A tryptophan on a strand of AP-4-A phosphorylase from Planctomycetota marked the site studied here, with helical leucines to one side and a cluster of glutamates to another. The binder was an antibody Fv.

Target sequence: MATDPLWAPWRLEYIKDPDRPKQPKNAGCFLCQYRDQPEKDREHFVFWRGEASFAVLNRFPYNNGHVLIAPLAHKGDITELNDEELLECQQELRVMTGLLREILNAQGFNIGLNLGEVAGAGLPGHLHWHLVPRWSGDSNFMTVIGDVNVIPQSLIALDELIRAKLNALT

Starting Fv: VH: QITLKESGPTLVKPTQTLTLTCTFSGFESVIFPTEYSWIRQPPGKALEWLASISRFNRTFNNPSLKSRLTVTKDTSKNQVVLTMTNMDPVDTATYYCARSVNVVYPRIYFQVWGQGTLVTVSS VL: DIQMTQSPSSLSTSVGDRVTITCRASQGISFFLAWYQQKPGKAPKLLIYAADTLQSGVASRFSGSGSGTDFTFTISSLQPEDVATYFCQQSYTLYSTFGQGTKLEIK

Here is the predicted structure of the unmutated complex.
Amino acid sequence: MATDPLWAPWRLEYIKDPDRPKQPKNAGCFLCQYRDQPEKDREHFVFWRGEASFAVLNRFPYNNGHVLIAPLAHKGDITELNDEELLECQQELRVMTGLLREILNAQGFNIGLNLGEVAGAGLPGHLHWHLVPRWSGDSNFMTVIGDVNVIPQSLIALDELIRAKLNALT
Amino acid sequence: QITLKESGPTLVKPTQTLTLTCTFSGFESVIFPTEYSWIRQPPGKALEWLASISRFNRTFNNPSLKSRLTVTKDTSKNQVVLTMTNMDPVDTATYYCARSVNVVYPRIYFQVWGQGTLVTVSS
Amino acid sequence: DIQMTQSPSSLSTSVGDRVTITCRASQGISFFLAWYQQKPGKAPKLLIYAADTLQSGVASRFSGSGSGTDFTFTISSLQPEDVATYFCQQSYTLYSTFGQGTKLEIK
């Protein structure tokens, strides 16, 4: 039996919010919606904003500390990225890999992106790198919690820890 | 840790062009999205943001002064340079260089400041 | 252009007292507000950003609160070294503006 994860509860609230910013060009893209609402970064778990990119905690993680890193621009193919977008996304991946290793004791990482629906992209119009921490035996963990609901209190605590650690590094 | 120091003339005549240099020194072990800004403070008055330059050399100027301001960066010399044309006595102020690393909240908050340099504009 | 209005313009109080300074924006700025301390002849020092977040290395007696248009800066127990002028700054727009300042003195 397929479970229906909380795939986009925020989309319904977004549609009814009278104070929302101008409708983005690609209204179905949650990354664009987060990009355009910086006042909600704490609610959206957007913890890093660069000049051309941003980072957000995945609400539906494979593993604890699953981070998404995306260009600010709505672009679905890596061939569309300019040098600033490419460089900045990689710099954010580098910093976050070190940080998550320290605060979560991650033993390894999967880093990658899915281009297009046939590659498994959930949001094919707005590419994003996945940074996924790994531990010995977590393959069994992923199988057991394959339809895991995100617990908001644990995401809030992780967001606060990431922000505190990033602030201390600056 | 990055430190900042402003240098340039302390006395400028009206209509002349002011050129100030901010030299940054020190070491960061991690590359962050860093911006440098110029901010001034007339004696006894509020701070006024003038201009900023990003690590990708995008510039942002105070709209009320934009035609008078040019900011450039030379990373090989660790310098950010402000040029301000057509100086007037009302431009007498302490001029500060400031650095922002806006990782957590990517709005401009000025975390590191130089000591400032007083520029007097008079005949 | 977003105007930042601080009150009071000056304040004189005793060591150990609680100090409260307010800052009002002419339009909504969400939580994009910072507080700075400036001692005579010195550059400003960032104390609080994002309305309520303490900058690294800043004493815990300093705090901030508020959102929208009304913001409060608090020193829970005034110390002699806190004599300074305090400024708020909005960063909601790229064109940051600062409050006029509040001069804090000890009686």

Each mutant was made from the best design so far, termed the template. All structures and binding outcomes were computational estimates, and none was measured. H: and L: denote the binder's heavy and light chains, and unprefixed residues belong to the target. Numbering is sequential along each chain.

## Mutant 1

The binder bearing H:Ile31Pro + H:Ser54Arg + H:Val101Tyr was predicted to engage the target far less tightly than the template. Originally, H:Ile31 grazed Gln91, Arg94 and Val95, H:Ser54 hydrogen-bonded to Glu51, and H:Val101 rested on Thr170. The mutant could not be placed reliably, and no single mutation could be blamed.

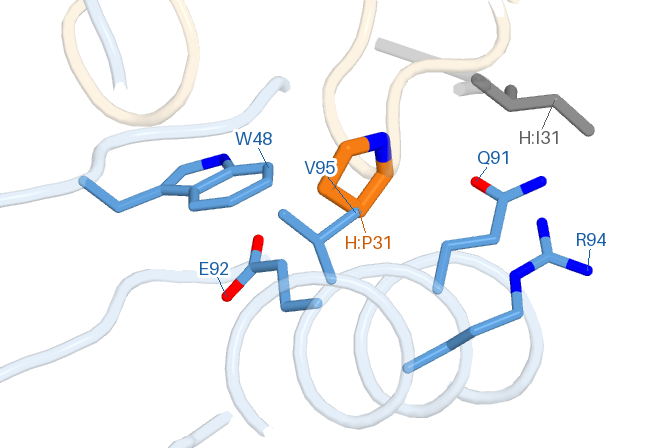
H:Ile31Pro overlaid on the template pose near Gln91 and Val95, with the old side chain gray, the new orange and target residues blue. In every panel, a dashed line is a polar contact in that particular model; some don't hold up in repeat predictions, and the text doesn't count them.

## Mutant 2

With H:Val103Tyr, predicted binding ended up about as before. This CDR-H3 valine lay against Trp48 and Leu166 and formed a backbone hydrogen bond with Arg49. Tyrosine preserved these contacts and added others, including packing against Asn167 and Thr170. The contacts did not explain the lack of gain, and valine stayed.

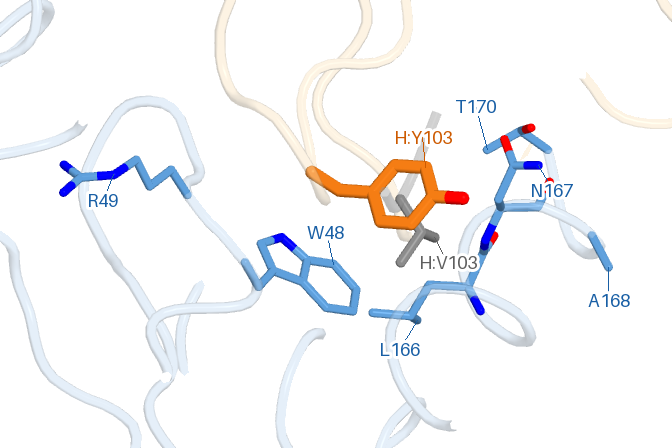
H:Val103Tyr beside Trp48, Arg49, Leu166 and Asn167.

## Mutant 3

Compared with the template, H:Phe32Tyr was modelled as binding far more weakly. The CDR-H1 phenylalanine had nestled against Trp48, Leu169 and Thr170, whereas tyrosine gave no dependable complex. This largely nonpolar patch probably could not compensate for burying a hydroxyl group.

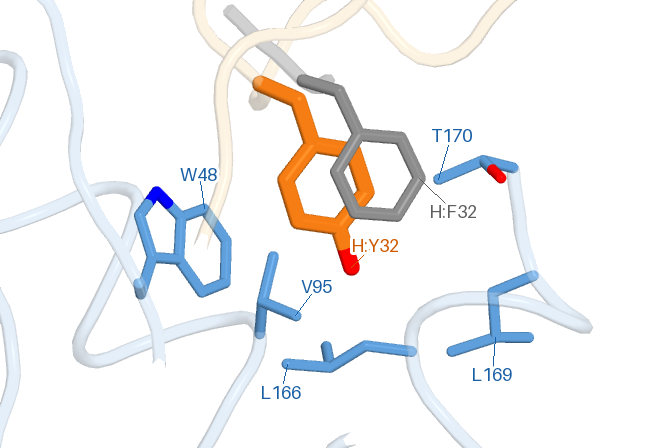
H:Phe32Tyr overlaid near Trp48, Leu169 and Thr170.

## Mutant 4

H:Phe56Ile + H:Val103Leu + L:Ser56Thr was predicted to weaken binding greatly. In the template, H:Phe56 lay across Glu51, Glu84 and Glu88, H:Val103 met Trp48 and Leu166, and L:Ser56 brushed Asn167. The mutant's placement was uncertain. Losing the aromatic ring may have mattered, but its effect was not isolated.

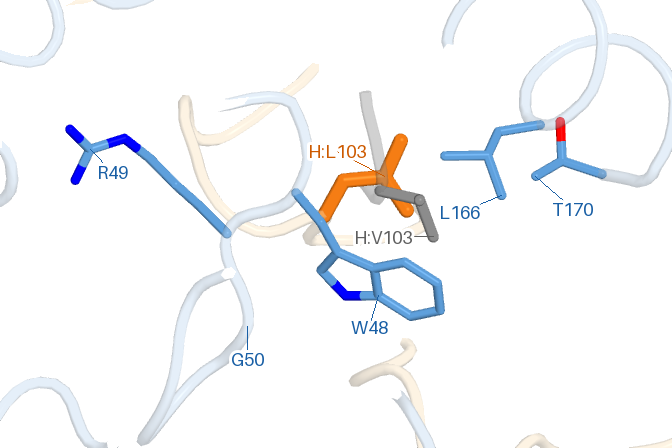
H:Val103Leu overlaid near Trp48, Arg49 and Leu166.

## Mutant 5

Modelling L:Asp52Tyr suggested much poorer binding. The CDR-L2 aspartate had only marginal contact with Arg42, yet its replacement left no credible pose. Direct contacts explained little, although lost electrostatic attraction or added bulk could have contributed.

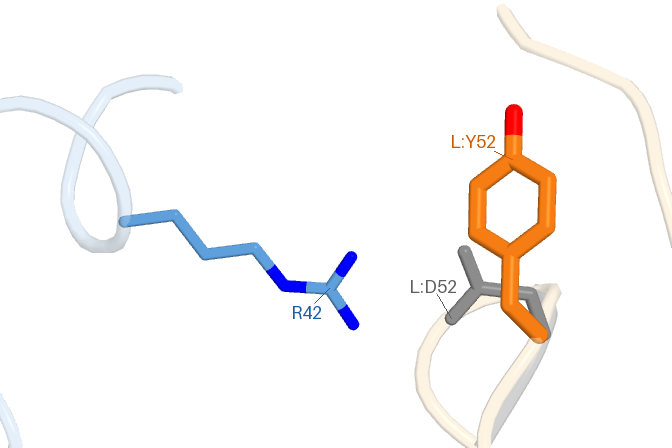
L:Asp52Tyr overlaid beside Arg42.

## Mutant 6

The binder bearing H:Phe56His was expected to hold the target far less tightly than the template. The CDR-H2 phenylalanine had covered Glu51, Glu84 and Glu88, and no trustworthy arrangement emerged with histidine. The glutamates' aliphatic stems may have suited a broad nonpolar ring better than a smaller polar one.

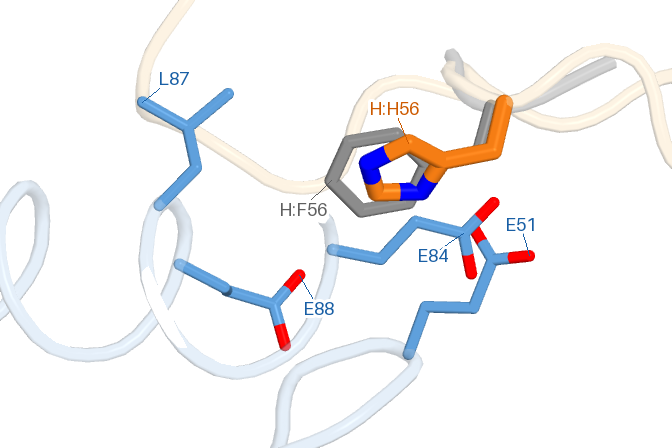
H:Phe56His overlaid among Glu51, Glu84, Leu87 and Glu88.

## Mutant 7

As for H:Phe32His + H:Arg58Lys + H:Tyr105Ser, predicted binding ended up worse. In a shifted pose, H:His32 left the Trp48 patch for Glu92 and Val95. H:Lys58 kept arginine's salt bridge to Glu84 but lost that to Glu51, and H:Ser105 hydrogen-bonded to Asp41 and Arg49 where tyrosine had reached Arg42. New contacts from H:Gln111 to Asn167 and Thr170 apparently did not offset the losses.

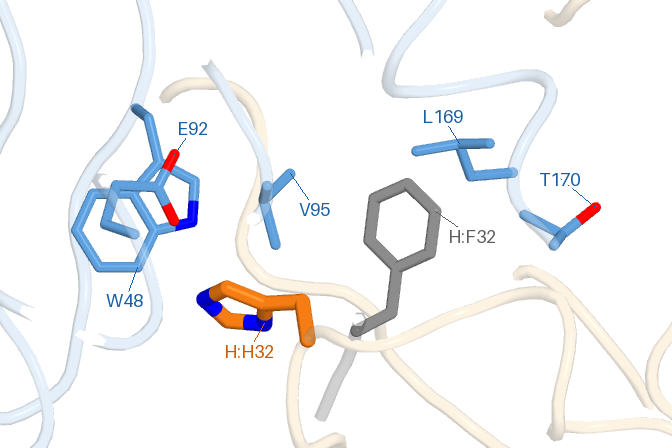
H:Phe32His with Trp48, Glu92, Val95 and Leu169.

## Mutant 8

Against the template, H:Arg58Gln was computed to bind far more weakly. The CDR-H2 arginine had formed salt bridges with Glu51 and Glu84, and the mutant found no convincing position. Glutamine can donate hydrogen bonds but is neutral, suggesting that this acidic pair called for a positive charge.

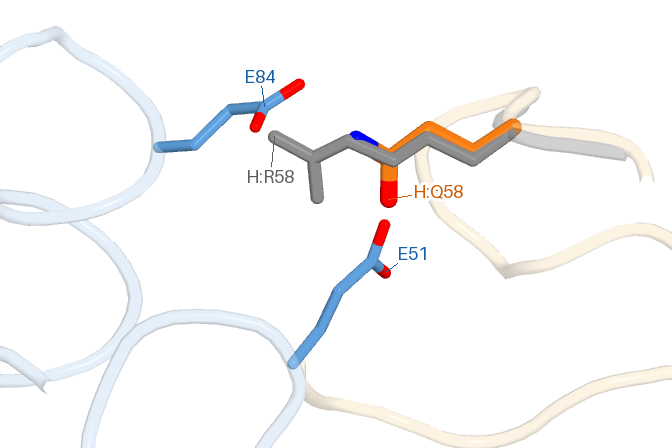
H:Arg58Gln overlaid near Glu51 and Glu84.

## Mutant 9

H:Phe32Tyr + H:Tyr105Asp + H:Arg107Phe was predicted to weaken binding sharply. The mutations altered the ring against Trp48, the hydrogen-bond partner of Arg42 and a faint contact with Pro38, respectively, and the new interface could not be defined. H:Phe32Tyr had been very damaging alone, so little could be inferred about its companions.

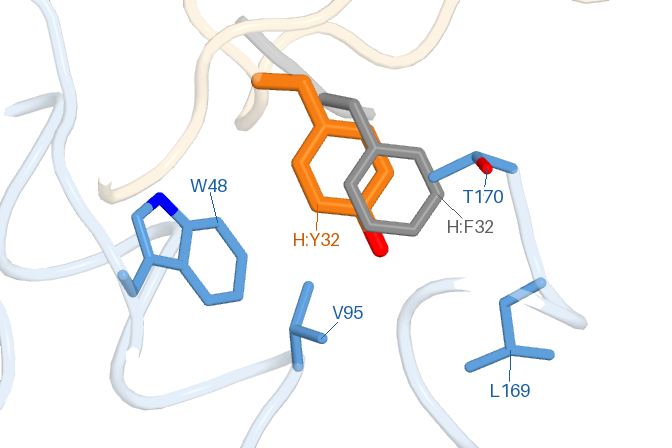
H:Phe32Tyr overlaid beside Trp48, Val95 and Leu169.

## Mutant 10

Modelling H:Ile31Pro suggested better binding, and this mutant became the template. Where isoleucine had skimmed the helix, proline packed against Val95, perhaps also stiffening CDR-H1. The pose shifted: H:Phe32 gained Leu166, H:Val104 exchanged Arg163 for Arg49, and H:Tyr105 traded its Arg42 hydrogen bond for backbone pairing with Arg49, while L:Phe31 lost Glu39. The decline in mutant 1 therefore probably involved one or both of the accompanying mutations.

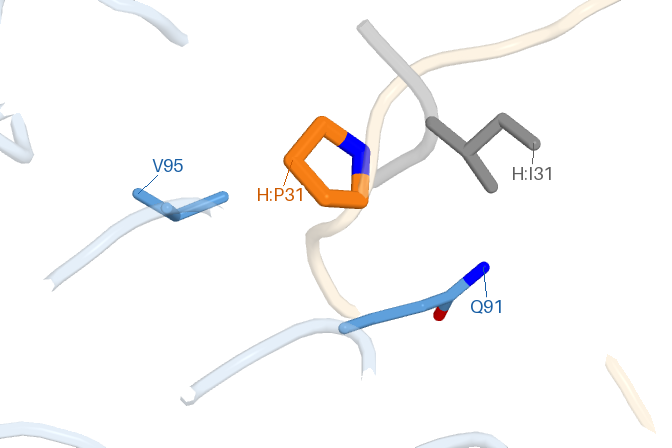
H:Ile31Pro near Gln91 and Val95, with the old binder superposed on the new pose.

## Mutant 11

The binder bearing H:Arg58Tyr + L:Tyr49Asn + L:Leu94Ala was predicted to engage the target far less tightly than the new template. H:Arg58 had bridged Glu51 and Glu84, framework residue L:Tyr49 had leaned on Asn167, and L:Leu94 had met Pro9. No reliable pose remained. Charge loss was a plausible cause, as in mutant 8, though the smaller light-chain residues may have contributed.

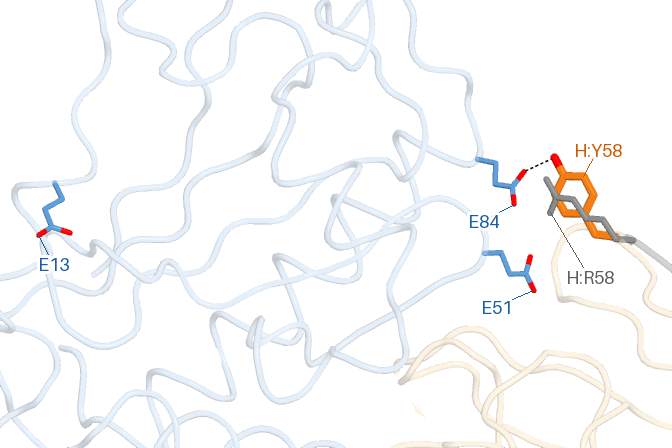
H:Arg58Tyr with Glu13, Glu51 and Glu84.

## Mutant 12

With H:Ser54Arg + H:Arg58His + L:Gly28Ser, computed binding ended up far worse. Both heavy-chain residues had bonded to Glu51, whereas L:Gly28 had no persistent contact. The resulting geometry was uncertain, but an arginine at H:54 apparently could not stand in for the one removed from H:58.

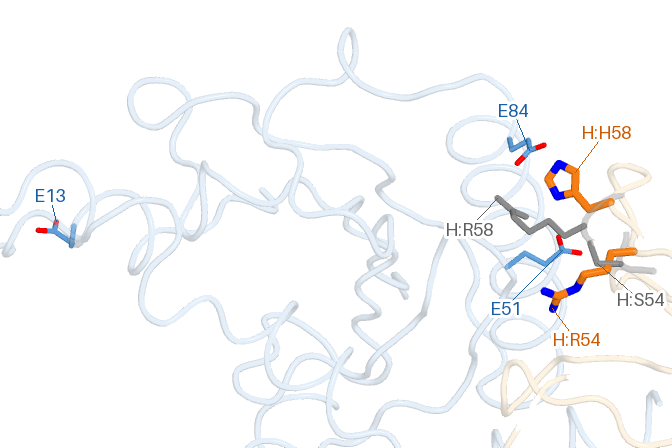
H:Ser54Arg + H:Arg58His with Glu13, Glu51 and Glu84.

## Mutant 13

H:Val103Tyr, now made alongside H:Pro31, was modelled as binding about as well as the template and was not retained. The pose shifted and tyrosine packed against Phe47 instead of Trp48, keeping Leu166, Asn167 and the backbone bond to Arg49. Main-chain pairing thus seemed more important here than side-chain size.

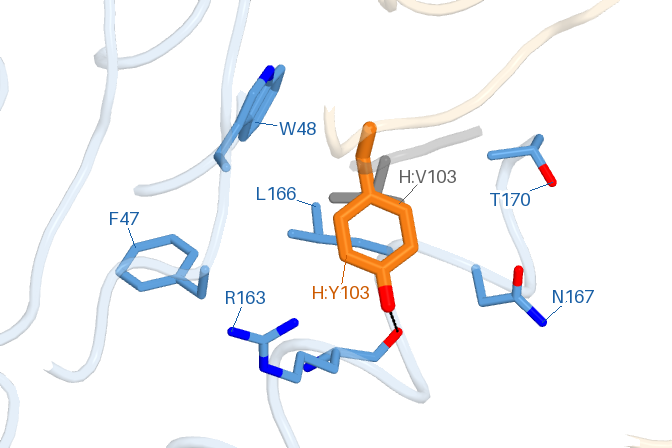
H:Val103Tyr among Phe47, Trp48, Leu166 and Asn167.

## Mutant 14

H:Val103Pro was predicted to weaken binding severely. Valine had paired with the backbone of Arg49, whereas the proline mutant could not be positioned with confidence. Proline lacks an amide hydrogen and restricts the backbone, so it probably disrupted the pairing that valine and tyrosine both allowed.

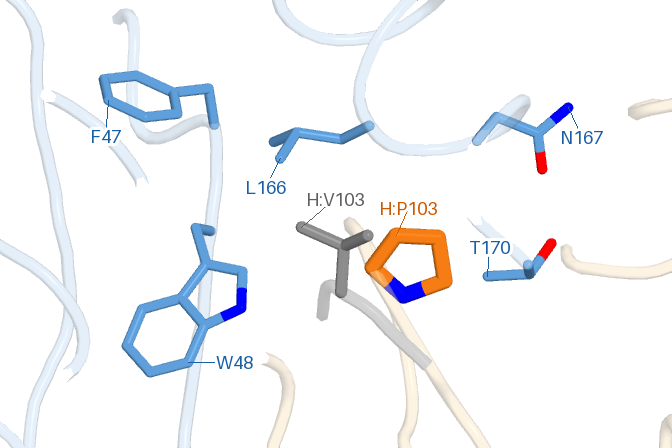
H:Val103Pro near Phe47, Trp48 and Leu166.

## Mutant 15

Modelling H:Glu35Arg + H:Val104Phe + L:Phe31Tyr suggested better binding, and all three mutations entered the template. H:Val104 had packed only against Arg49, but phenylalanine spread across Phe47, Trp48, Arg49 and Arg163, whose aromatic and guanidinium groups can suit a ring. H:Arg107 also gained a salt bridge to Asp41. H:Arg35 made no lasting target contact and L:Tyr31 merely grazed Pro38, although no mutant separated the three contributions.

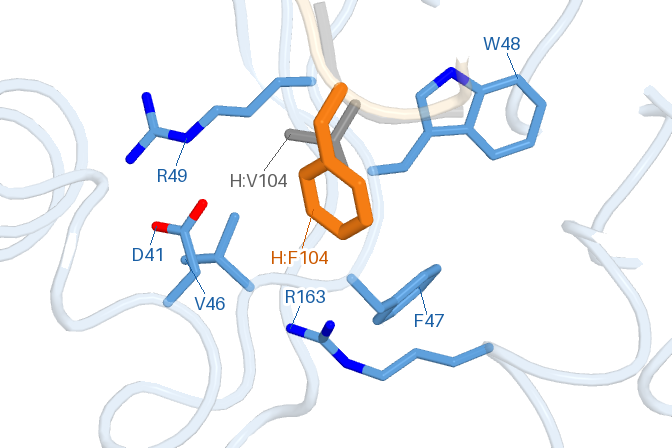
H:Val104Phe among Phe47, Trp48, Arg49 and Arg163.

## Mutant 16

The binder bearing H:Pro33Ser was expected to engage the target less tightly than the template. Proline had sat against Gly50, whereas serine scarcely reached Glu51. H:Val103 gained Asn167, but the salt bridge between H:Arg107 and Asp41 disappeared. The proline ring may have supplied both close packing and loop rigidity.

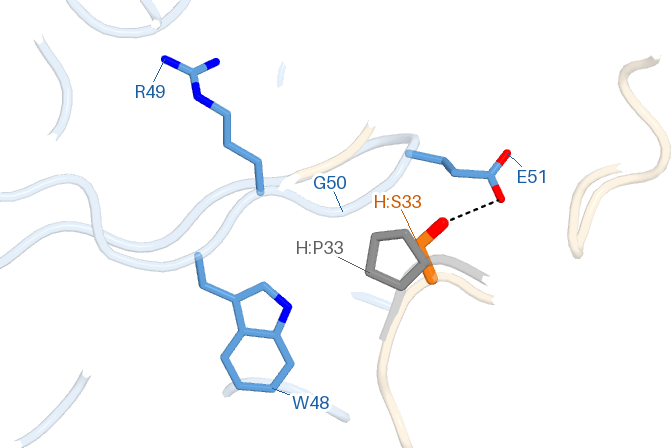
H:Pro33Ser beside Trp48, Arg49, Gly50 and Glu51.

## Mutant 17

As for H:Pro31Asn + H:Phe104Ile + H:Tyr105Lys, predicted binding ended up far worse. In a shifted pose, H:Asn31 kept Val95 and hydrogen-bonded to Arg94 but lost Trp48 and Gln91. H:Ile104 left the strand, touching Arg163, Leu166 and Asn167, and H:Lys105 lacked the backbone bond to Arg49 and brought like charge near Arg42. H:Phe32 also lost Leu166, and H:Arg107 its salt bridge. These changes together seemingly outweighed new contacts by H:Pro106 and L:Tyr31.

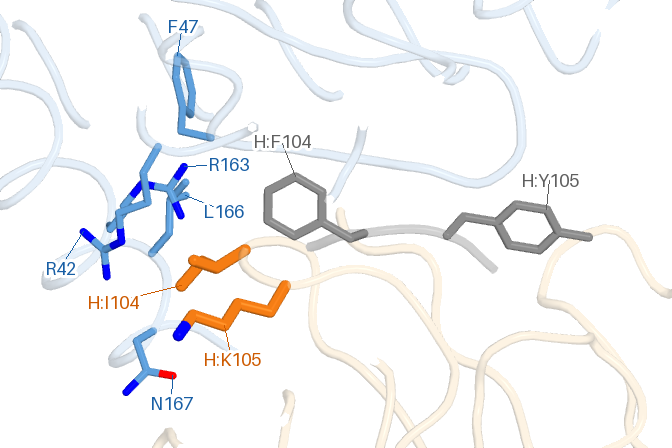
H:Phe104Ile + H:Tyr105Lys near Arg42, Phe47 and Arg163, with the old binder superposed on the new pose.

## The preferred interface

The best design was mutant 15, which differed from the start by H:Ile31Pro + H:Glu35Arg + H:Val104Phe + L:Phe31Tyr. It was predicted to bind far better than the starting Fv, with moderate confidence in its interface.

Final Fv: VH: QITLKESGPTLVKPTQTLTLTCTFSGFESVPFPTRYSWIRQPPGKALEWLASISRFNRTFNNPSLKSRLTVTKDTSKNQVVLTMTNMDPVDTATYYCARSVNVFYPRIYFQVWGQGTLVTVSS VL: DIQMTQSPSSLSTSVGDRVTITCRASQGISYFLAWYQQKPGKAPKLLIYAADTLQSGVASRFSGSGSGTDFTFTISSLQPEDVATYFCQQSYTLYSTFGQGTKLEIK

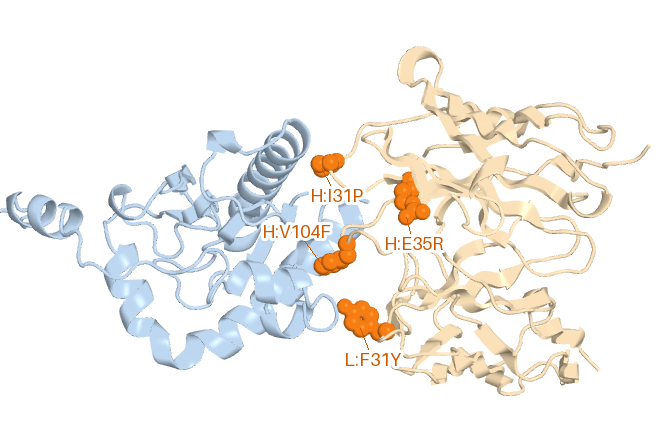
The final complex, with the target pale blue, the binder pale orange and side chains that differ from the start as orange spheres.

The predictions favored nonpolar packing around Trp48: prolines at H:31 and H:33, phenylalanine at H:32 and, on less direct evidence, phenylalanine at H:104. They also favored backbone pairing from H:103 and H:105 to Arg49, with valine or tyrosine equally acceptable at H:103. At the glutamate cluster, the preferred arrangement was a nonpolar ring at H:56 and arginine at H:58, supported by H:Ser54 at Glu51 and the unvaried H:Arg55 at Glu88. The changes to avoid, according to these predictions, were more polar rings at H:32 or H:56, loss of positive charge at H:58, serine at H:33, tyrosine at L:52 and proline at H:103.